Mutations in a nanobody designed against a Thermoplasmata cysteine methyltransferase

The target was a cysteine methyltransferase from Thermoplasmata: MNLSEYTYYLVRQIPAGRISTYGAVAKALGNKRYARAVGKYMNKNPDADTMPCFKIVKSDGSLGGFGLGIDDKIRRLKKDGIDVKDGKIINFKQVFFDDFITEYPLKKNKL

The starting nanobody, numbered sequentially along its chain, was: EVQLVESGGGVVQPGGSLRLSCAASGFTIGYIEMYWYRQAAGIERELIASIFVSFVINYVDSVKGRFTISRDNSENTMYLQMNSLRAEDTGLYYCAKLPKYISLLRPPSLEDLYWGQGTLVTVSS

Folding the sequences together gives this model.
Amino acid sequence: MNLSEYTYYLVRQIPAGRISTYGAVAKALGNKRYARAVGKYMNKNPDADTMPCFKIVKSDGSLGGFGLGIDDKIRRLKKDGIDVKDGKIINFKQVFFDDFITEYPLKKNKL
Amino acid sequence: EVQLVESGGGVVQPGGSLRLSCAASGFTIGYIEMYWYRQAAGIERELIASIFVSFVINYVDSVKGRFTISRDNSENTMYLQMNSLRAEDTGLYYCAKLPKYISLLRPPSLEDLYWGQGTLVTVSS
Repeated sequence: MNLSEYTYYLVRQIPAGRISTYGAVAKALGNKRYARAVGKYMNKNPDADTMPCFKIVKSDGSLGGFGLGIDDKIRRLKKDGIDVKDGKIINFKQVFFDDFITEYPLKKNKL
Repeated sequence: EVQLVESGGGVVQPGGSLRLSCAASGFTIGYIEMYWYRQAAGIERELIASIFVSFVINYVDSVKGRFTISRDNSENTMYLQMNSLRAEDTGLYYCAKLPKYISLLRPPSLEDLYWGQGTLVTVSS
């Protein structure tokens, strides 16, 4: 299994208006030590408009990096209804998501 | 500028095979949900296949087992291998991409997709 593919599969599950953390995604991958790899994949984002890597933040609510720059990350978070002040998620507890589906493929959601 | 260019269409006899290509520019296709649609005359475009990552691939029942979607990230190109073609497979084939993030649990509306211009497949005896 390609670790980057599975990472993007998990990140794609985060609903509108919600965020997650590098550690939560790494845990869903099967080991929290993957958090550095998750950070690498978020920075390499293949398409910021269709892969919501801007929604991955640090567990203390600080934003971390983003391949298109921190100002772009903040803009995308605010457009999604996420409160950001002084480089931190204000409503972190209310918007945190970690209910990832880790068994694949997704059940037959045929288009 | 984002562009999707389909190619590989043509005229083929029933039972034959074709391989369609969707060359992408202006974005990288790796790890982005992409789609093949087809449109027969007088009918709405129908989704026939989708690919997100190597283990998230879907087909409609009418093409399952006959068509294979794939991609080559080094060429920035998505493919549709079509085998055992039938007369009812005749139509204009389009590749498409999502313009922005949506939930995995909902199909995109046709109006929300970014489209190529299509390539014609004719299956006739």

All structures and outcomes below were predicted by a structural model and have not been verified by experiment.

The nanobody mutations F55V and V56T lowered predicted affinity. In the parent, these CDR2 residues both lay against target Y9, and F55 also reached target E5, Y6 and Y104. The mutant could not be placed reliably, but its smaller valine would probably cover less of this aromatic patch.

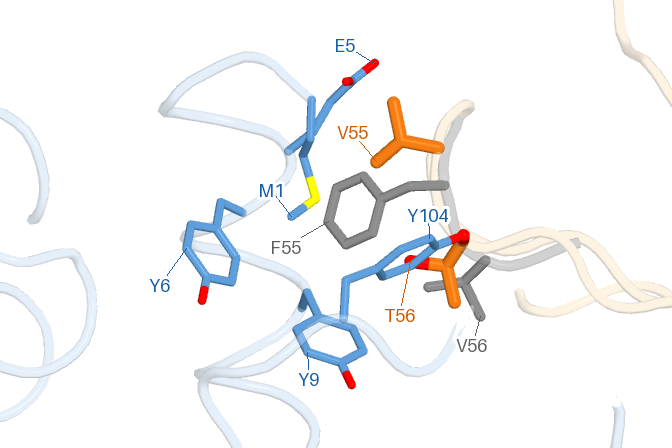
F55V and V56T with target E5, Y6, Y9 and Y104, showing old side chains in gray, new ones in orange and target residues in blue. Only one of the repeated predictions is pictured each time, with dashes for its possible hydrogen bonds; only those that persist from model to model count as bonds in the text.

With S54H and F55Y, the modelled interaction became weaker. Binder S54 had hydrogen-bonded to target E5 through both its backbone and its side chain. No dependable complex emerged; histidine may have been too bulky to keep those bonds, or the added tyrosine hydroxyl may have fitted poorly.

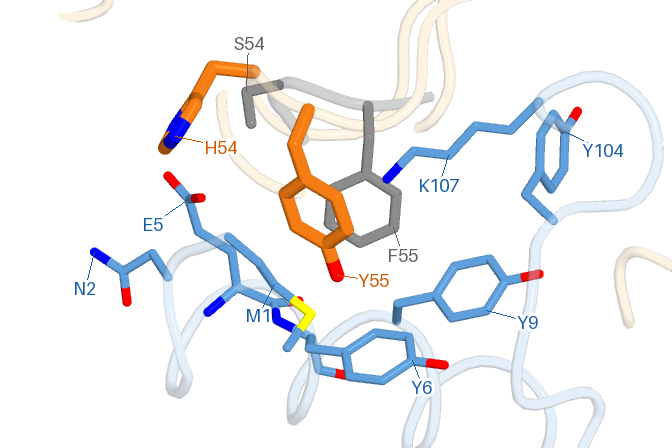
S54H and F55Y with target E5, Y6, Y9 and Y104.

Pairing S54H with P108W also decreased predicted affinity. P108, in CDR3, had no consistent partner on the target, and the mutant's placement was uncertain. The recurrence of S54H suggested disturbed bonding to target E5, although the tryptophan could have contributed.

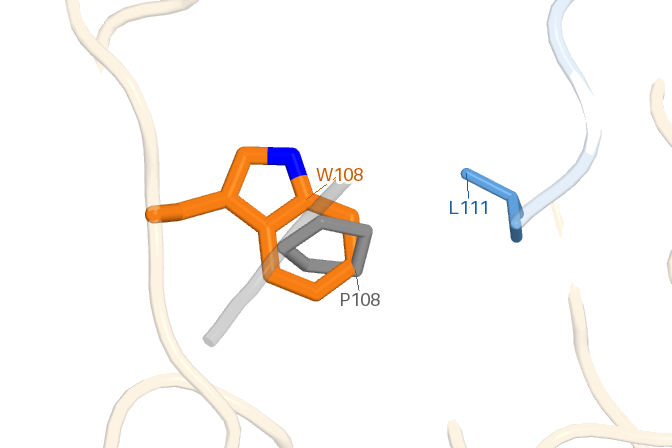
P108W overlaid on the parent's pose, with target L111.

The I32F and K100N mutant was less likely to bind, by the model. Binder I32 and K100 had rested against D47 and D49, respectively, in an acidic target loop. The new contacts were unresolved, leaving crowding by phenylalanine and a poor fit of asparagine as possible causes.

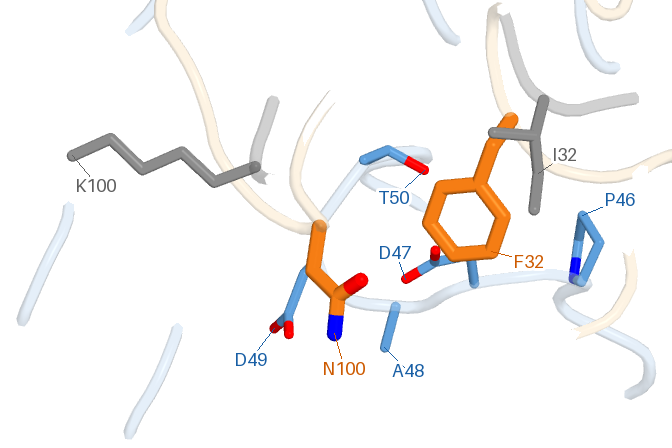
I32F and K100N overlaid on the parent's pose, with target D47, D49 and T50.

Y31R with L105Y weakened the modelled interaction. Y31, in CDR1, had hydrogen-bonded to target S4 and packed against E5, Y8 and P46, whereas binder L105 only grazed target N109. The mutant had no reliable geometry; losing the well-packed ring at position 31 or adding bulk at 105 could have been costly.

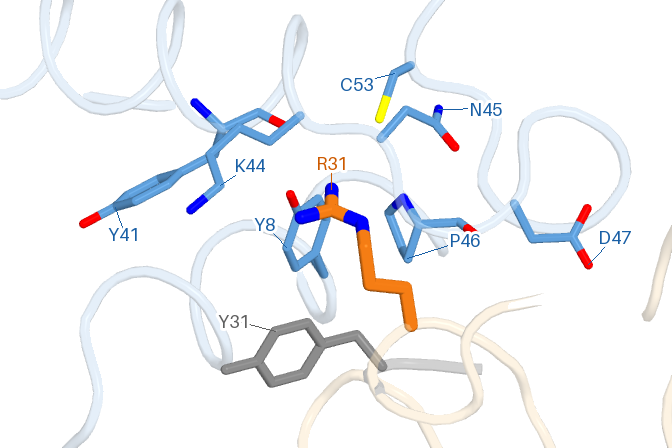
Y31R overlaid on the parent's pose, with target Y8, P46 and D47.

For Y31I with F55K, predicted affinity was lower. Both mutations removed aromatic rings that had met target tyrosines, and no clear binding mode remained. Isoleucine offers less flat surface than tyrosine, and lysine would bring a charge into a largely aromatic site.

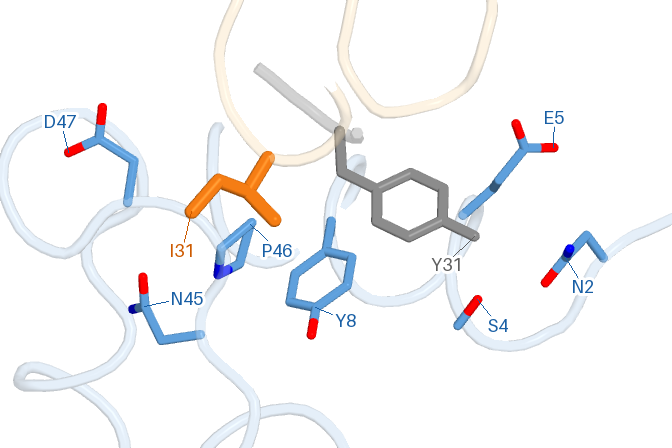
Y31I overlaid on the parent's pose, with target S4, E5, Y8 and P46.

Y31K combined with F55V likewise reduced predicted affinity. The same two rings were lost, this time with the lysine at binder position 31, and the complex was again poorly defined. The missing aromatic packing was a plausible explanation for both mutants.

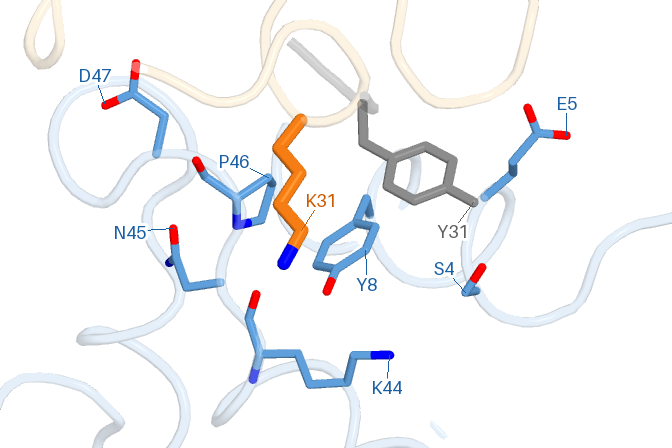
Y31K overlaid on the parent's pose, with target S4, E5, Y8 and P46.

S50D and F52I made binding less likely in the model. Binder S50 had only brushed target L111, but F52 had sat among target Y8, Y9, R12 and M51. The mutant's contacts could not be assigned; isoleucine may have underfilled that site, or aspartate may have been costly to bury nearby.

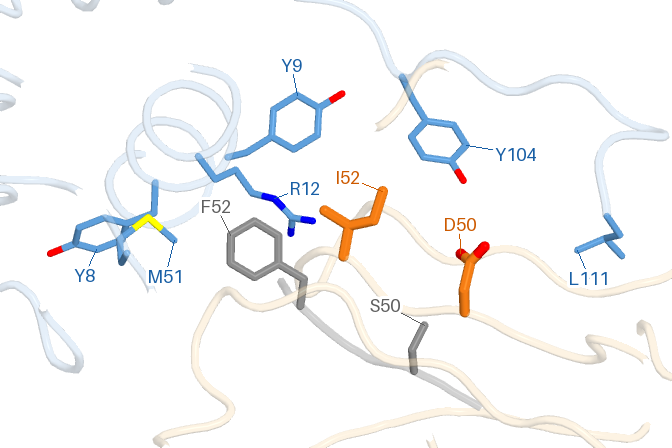
S50D and F52I with target Y8, Y9, R12, M51 and L111.

After V56L and L98F, predicted affinity decreased. Binder V56 had leaned on target Y9, while L98 had only marginal contact with target R12 and T50. Both replacements were larger, so crowding was possible, but there was no trustworthy structure to show it.

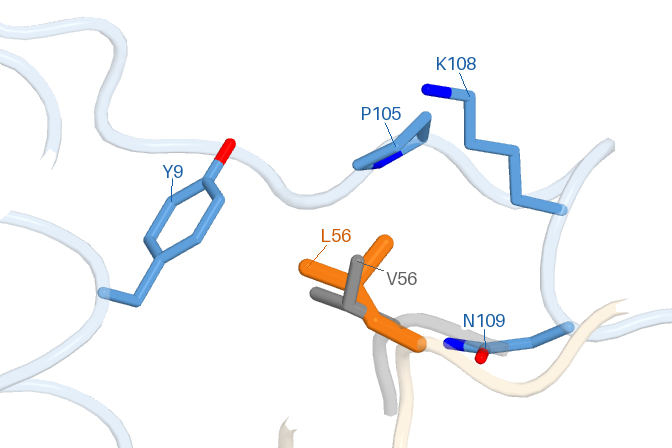
V56L with target Y9, P105, K108 and N109.

I32T together with K100T made the modelled interaction much weaker. The parent's contacts with target D47 and D49 gave way to an uncertain arrangement. Threonine would reduce the nonpolar surface at binder position 32 and remove the charge at 100, though the contacts did not explain so large a drop.

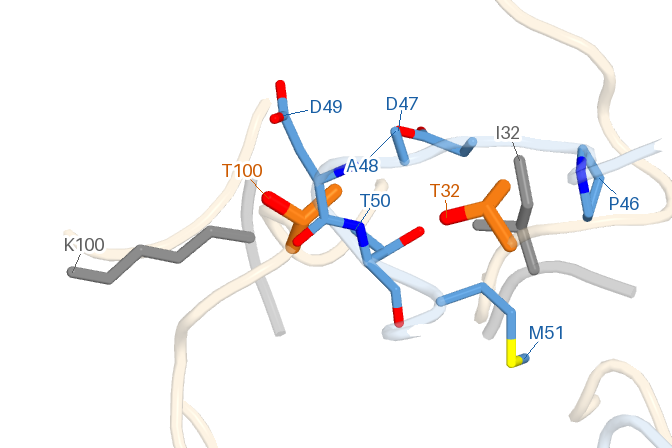
I32T and K100T overlaid on the parent's pose, with target D47, D49 and T50.

L98V and L104D left predicted affinity about the same. Binder D104 lost the leucine's contact with target Q13, while V98 settled against target T50. Binder I32 also reached T50, and F55 reached target P105, so gains and losses may have cancelled. The starting nanobody remained the parent.

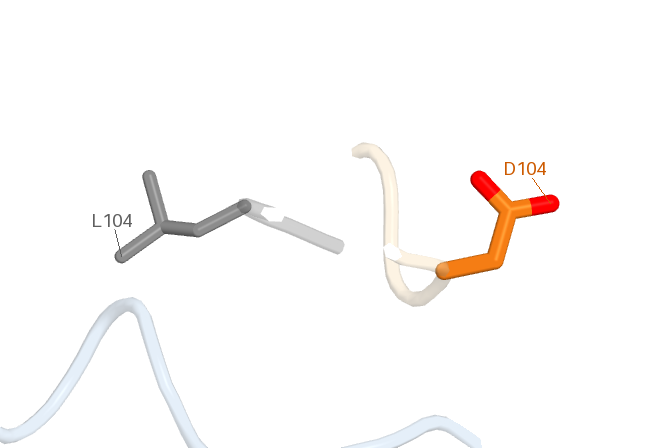
L104D with the parent overlaid on the mutant's pose and no target residue near enough to draw.

With S54A and Y101L, predicted affinity fell. Binder Y101, in CDR3, had lain against target R12, T50 and P52, with a side-chain hydrogen bond to the backbone of I14 and a backbone-to-backbone bond with D49. The mutant could not be positioned with confidence, but each mutation removed a hydrogen-bonding hydroxyl, which may have added to the cost of losing the ring.

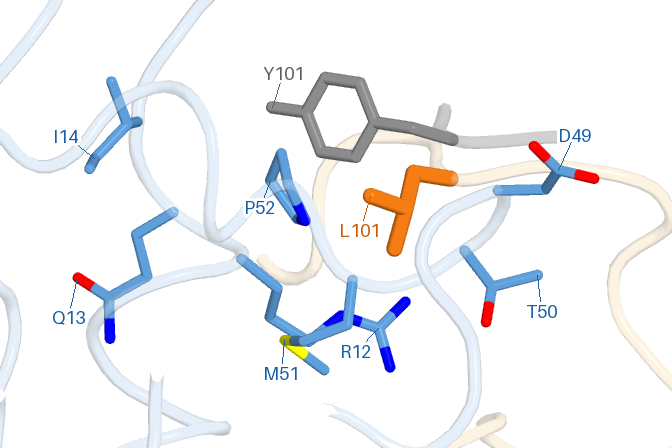
Y101L with target R12, I14, D49, T50 and P52.

G30R with E33Q greatly increased predicted affinity. Binder Q33 formed a hydrogen bond to target R12 in place of the glutamate's salt bridge, and position 30 exchanged a glancing contact with target P46 for one with N2. Elsewhere, binder I32 met target T50, binder L104 met target Y9, and binder S103 hydrogen-bonded to the backbone of target Q13. The salt bridge from binder K97 to target D47 was lost. A better seating of CDR3 may have outweighed the lost ion pairs, but neither mutation could be credited alone. This mutant became the parent.

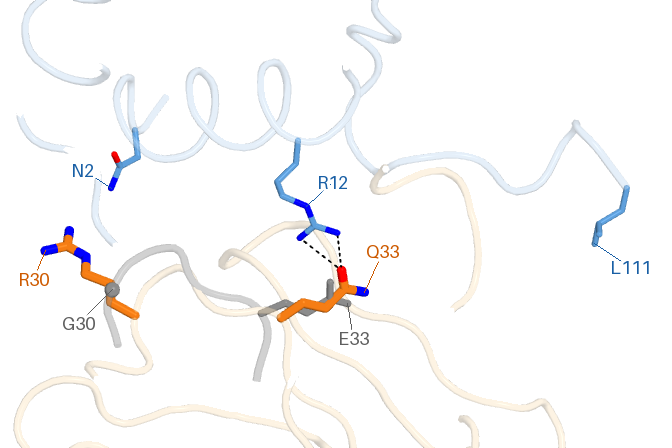
G30R and E33Q with target N2, R12 and L111.

Adding V53L and K100T strengthened the modelled interaction. Binder L53 kept the valine's contact with target E5 and extended to Y9, while T100, like the lysine in this parent, only skimmed target D49 and T50. Binder L104 gained contact with target Q13, although Y31 lost its hydrogen bond to target S4 and its packing against E5, and F52 drew away from target Y8. The longer leucine may have covered the helix better, but its effect was not separated from that of K100T. Both mutations were carried forward.

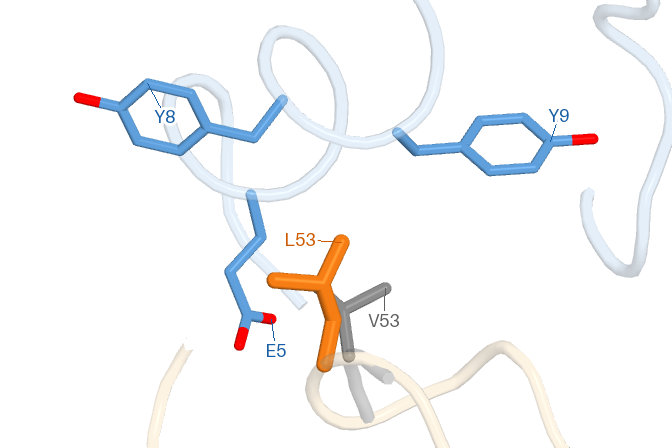
V53L with target E5, Y8 and Y9.

For I32V with P99K, predicted affinity was higher. Binder V32 stayed against target D47 but no longer reached T50, which binder L98 now met more closely, and L53 added target Y8. Binder K99, like the proline, made only light contact with target D49 and T50. The smaller valine may have eased local packing, or the lysine's charge may have suited the acidic loop, although no salt bridge appeared. This mutant was the next parent.

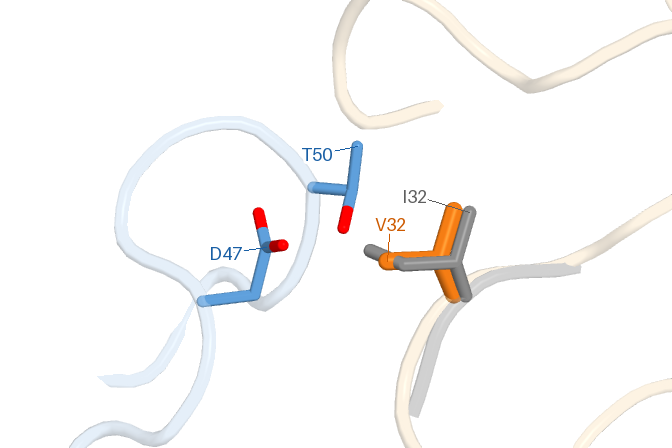
I32V with target D47 and T50.

Y31M and L98Y made binding far less likely, by the model. Binder M31 still touched target Y8 and P46, but Y98 only grazed target R12 and T50, whereas the leucine had rested against T50. Binder L53 also lost target Y8. As with L98F, a ring may have been too bulky at position 98, and methionine may have replaced the flat tyrosine poorly. The parent was retained.

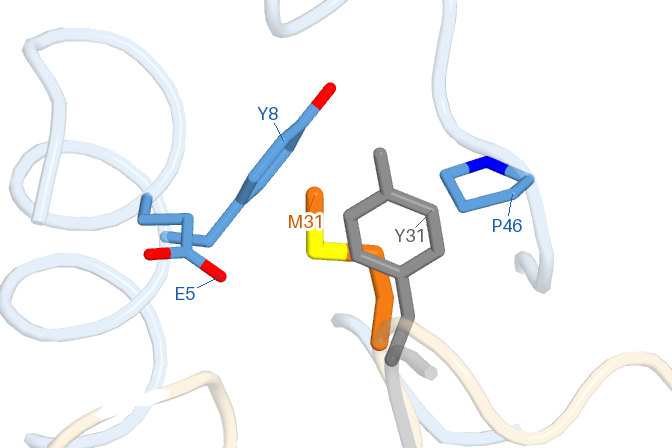
Y31M with target E5, Y8 and P46.

After S54N and S103V, the modelled interaction was much weaker. The two binder serines had hydrogen-bonded to target E5 and the backbone of target Q13, respectively. No reliable placement was found, but valine cannot make a side-chain hydrogen bond, and asparagine may have been too long to reproduce the serine's geometry at E5.

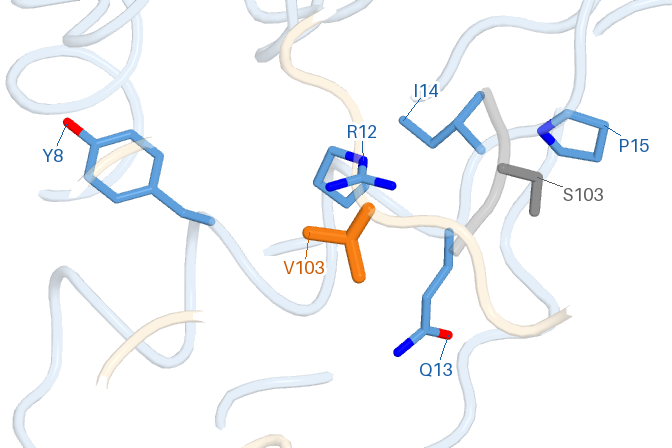
S103V overlaid on the parent's pose, with target R12, Q13, I14 and P15.

F52L with L104F sharply decreased predicted affinity. In this parent, binder F52 touched target Y8, R12 and M51, of which the leucine kept only R12. Binder F104 still lay against target Y9, R12 and Q13, but its backbone hydrogen bond to R12 disappeared, as did the bond from binder S103 to target Q13. An underfilled site at 52 and a displaced CDR3 backbone may both have contributed.

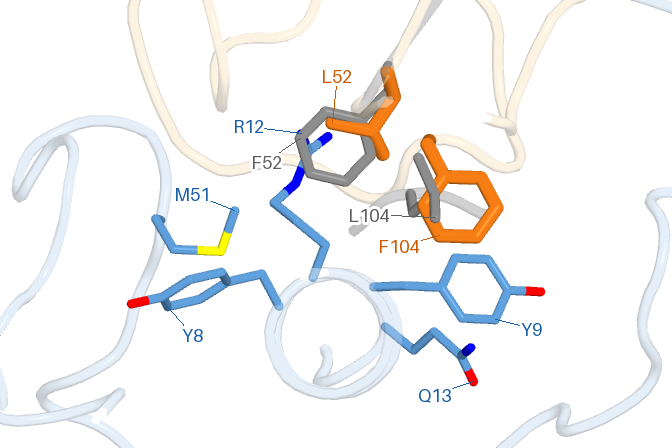
F52L and L104F with target Y8, Y9, R12, Q13 and M51.

The best design carried G30R, I32V, E33Q, V53L, P99K and K100T, with a confidently modelled interface and far higher predicted affinity than the starting nanobody. Its sequence was: EVQLVESGGGVVQPGGSLRLSCAASGFTIRYVQMYWYRQAAGIERELIASIFLSFVINYVDSVKGRFTISRDNSENTMYLQMNSLRAEDTGLYYCAKLKTYISLLRPPSLEDLYWGQGTLVTVSS

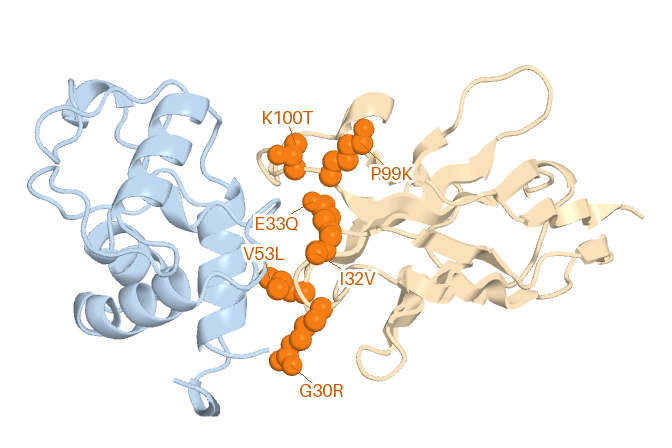
The whole final complex, with the target in pale blue, the binder in pale orange and side chains that differ from the start as orange spheres.

Because all mutations came in pairs, preferences at single positions remained inferences. Over the target helix from E5 to Q13, the predictions favored aromatic rings at binder Y31, F52 and F55, aliphatic side chains at L53 and V56, a small serine at 54 bonded to target E5, and a neutral glutamine at 33 bonded to target R12. Binder I102, S103 and L104 supplied hydrogen bonds to target R12 and Q13, and L105 lay against target Q13 and I101. Along the target loop from D47 to P52, the predictions favored binder Y101 and modest aliphatic side chains at 32 and 98. They disfavored mutants that replaced the four aromatic residues or serines 54 and 103, put threonine at 32, or introduced rings at 32, 98 or 104.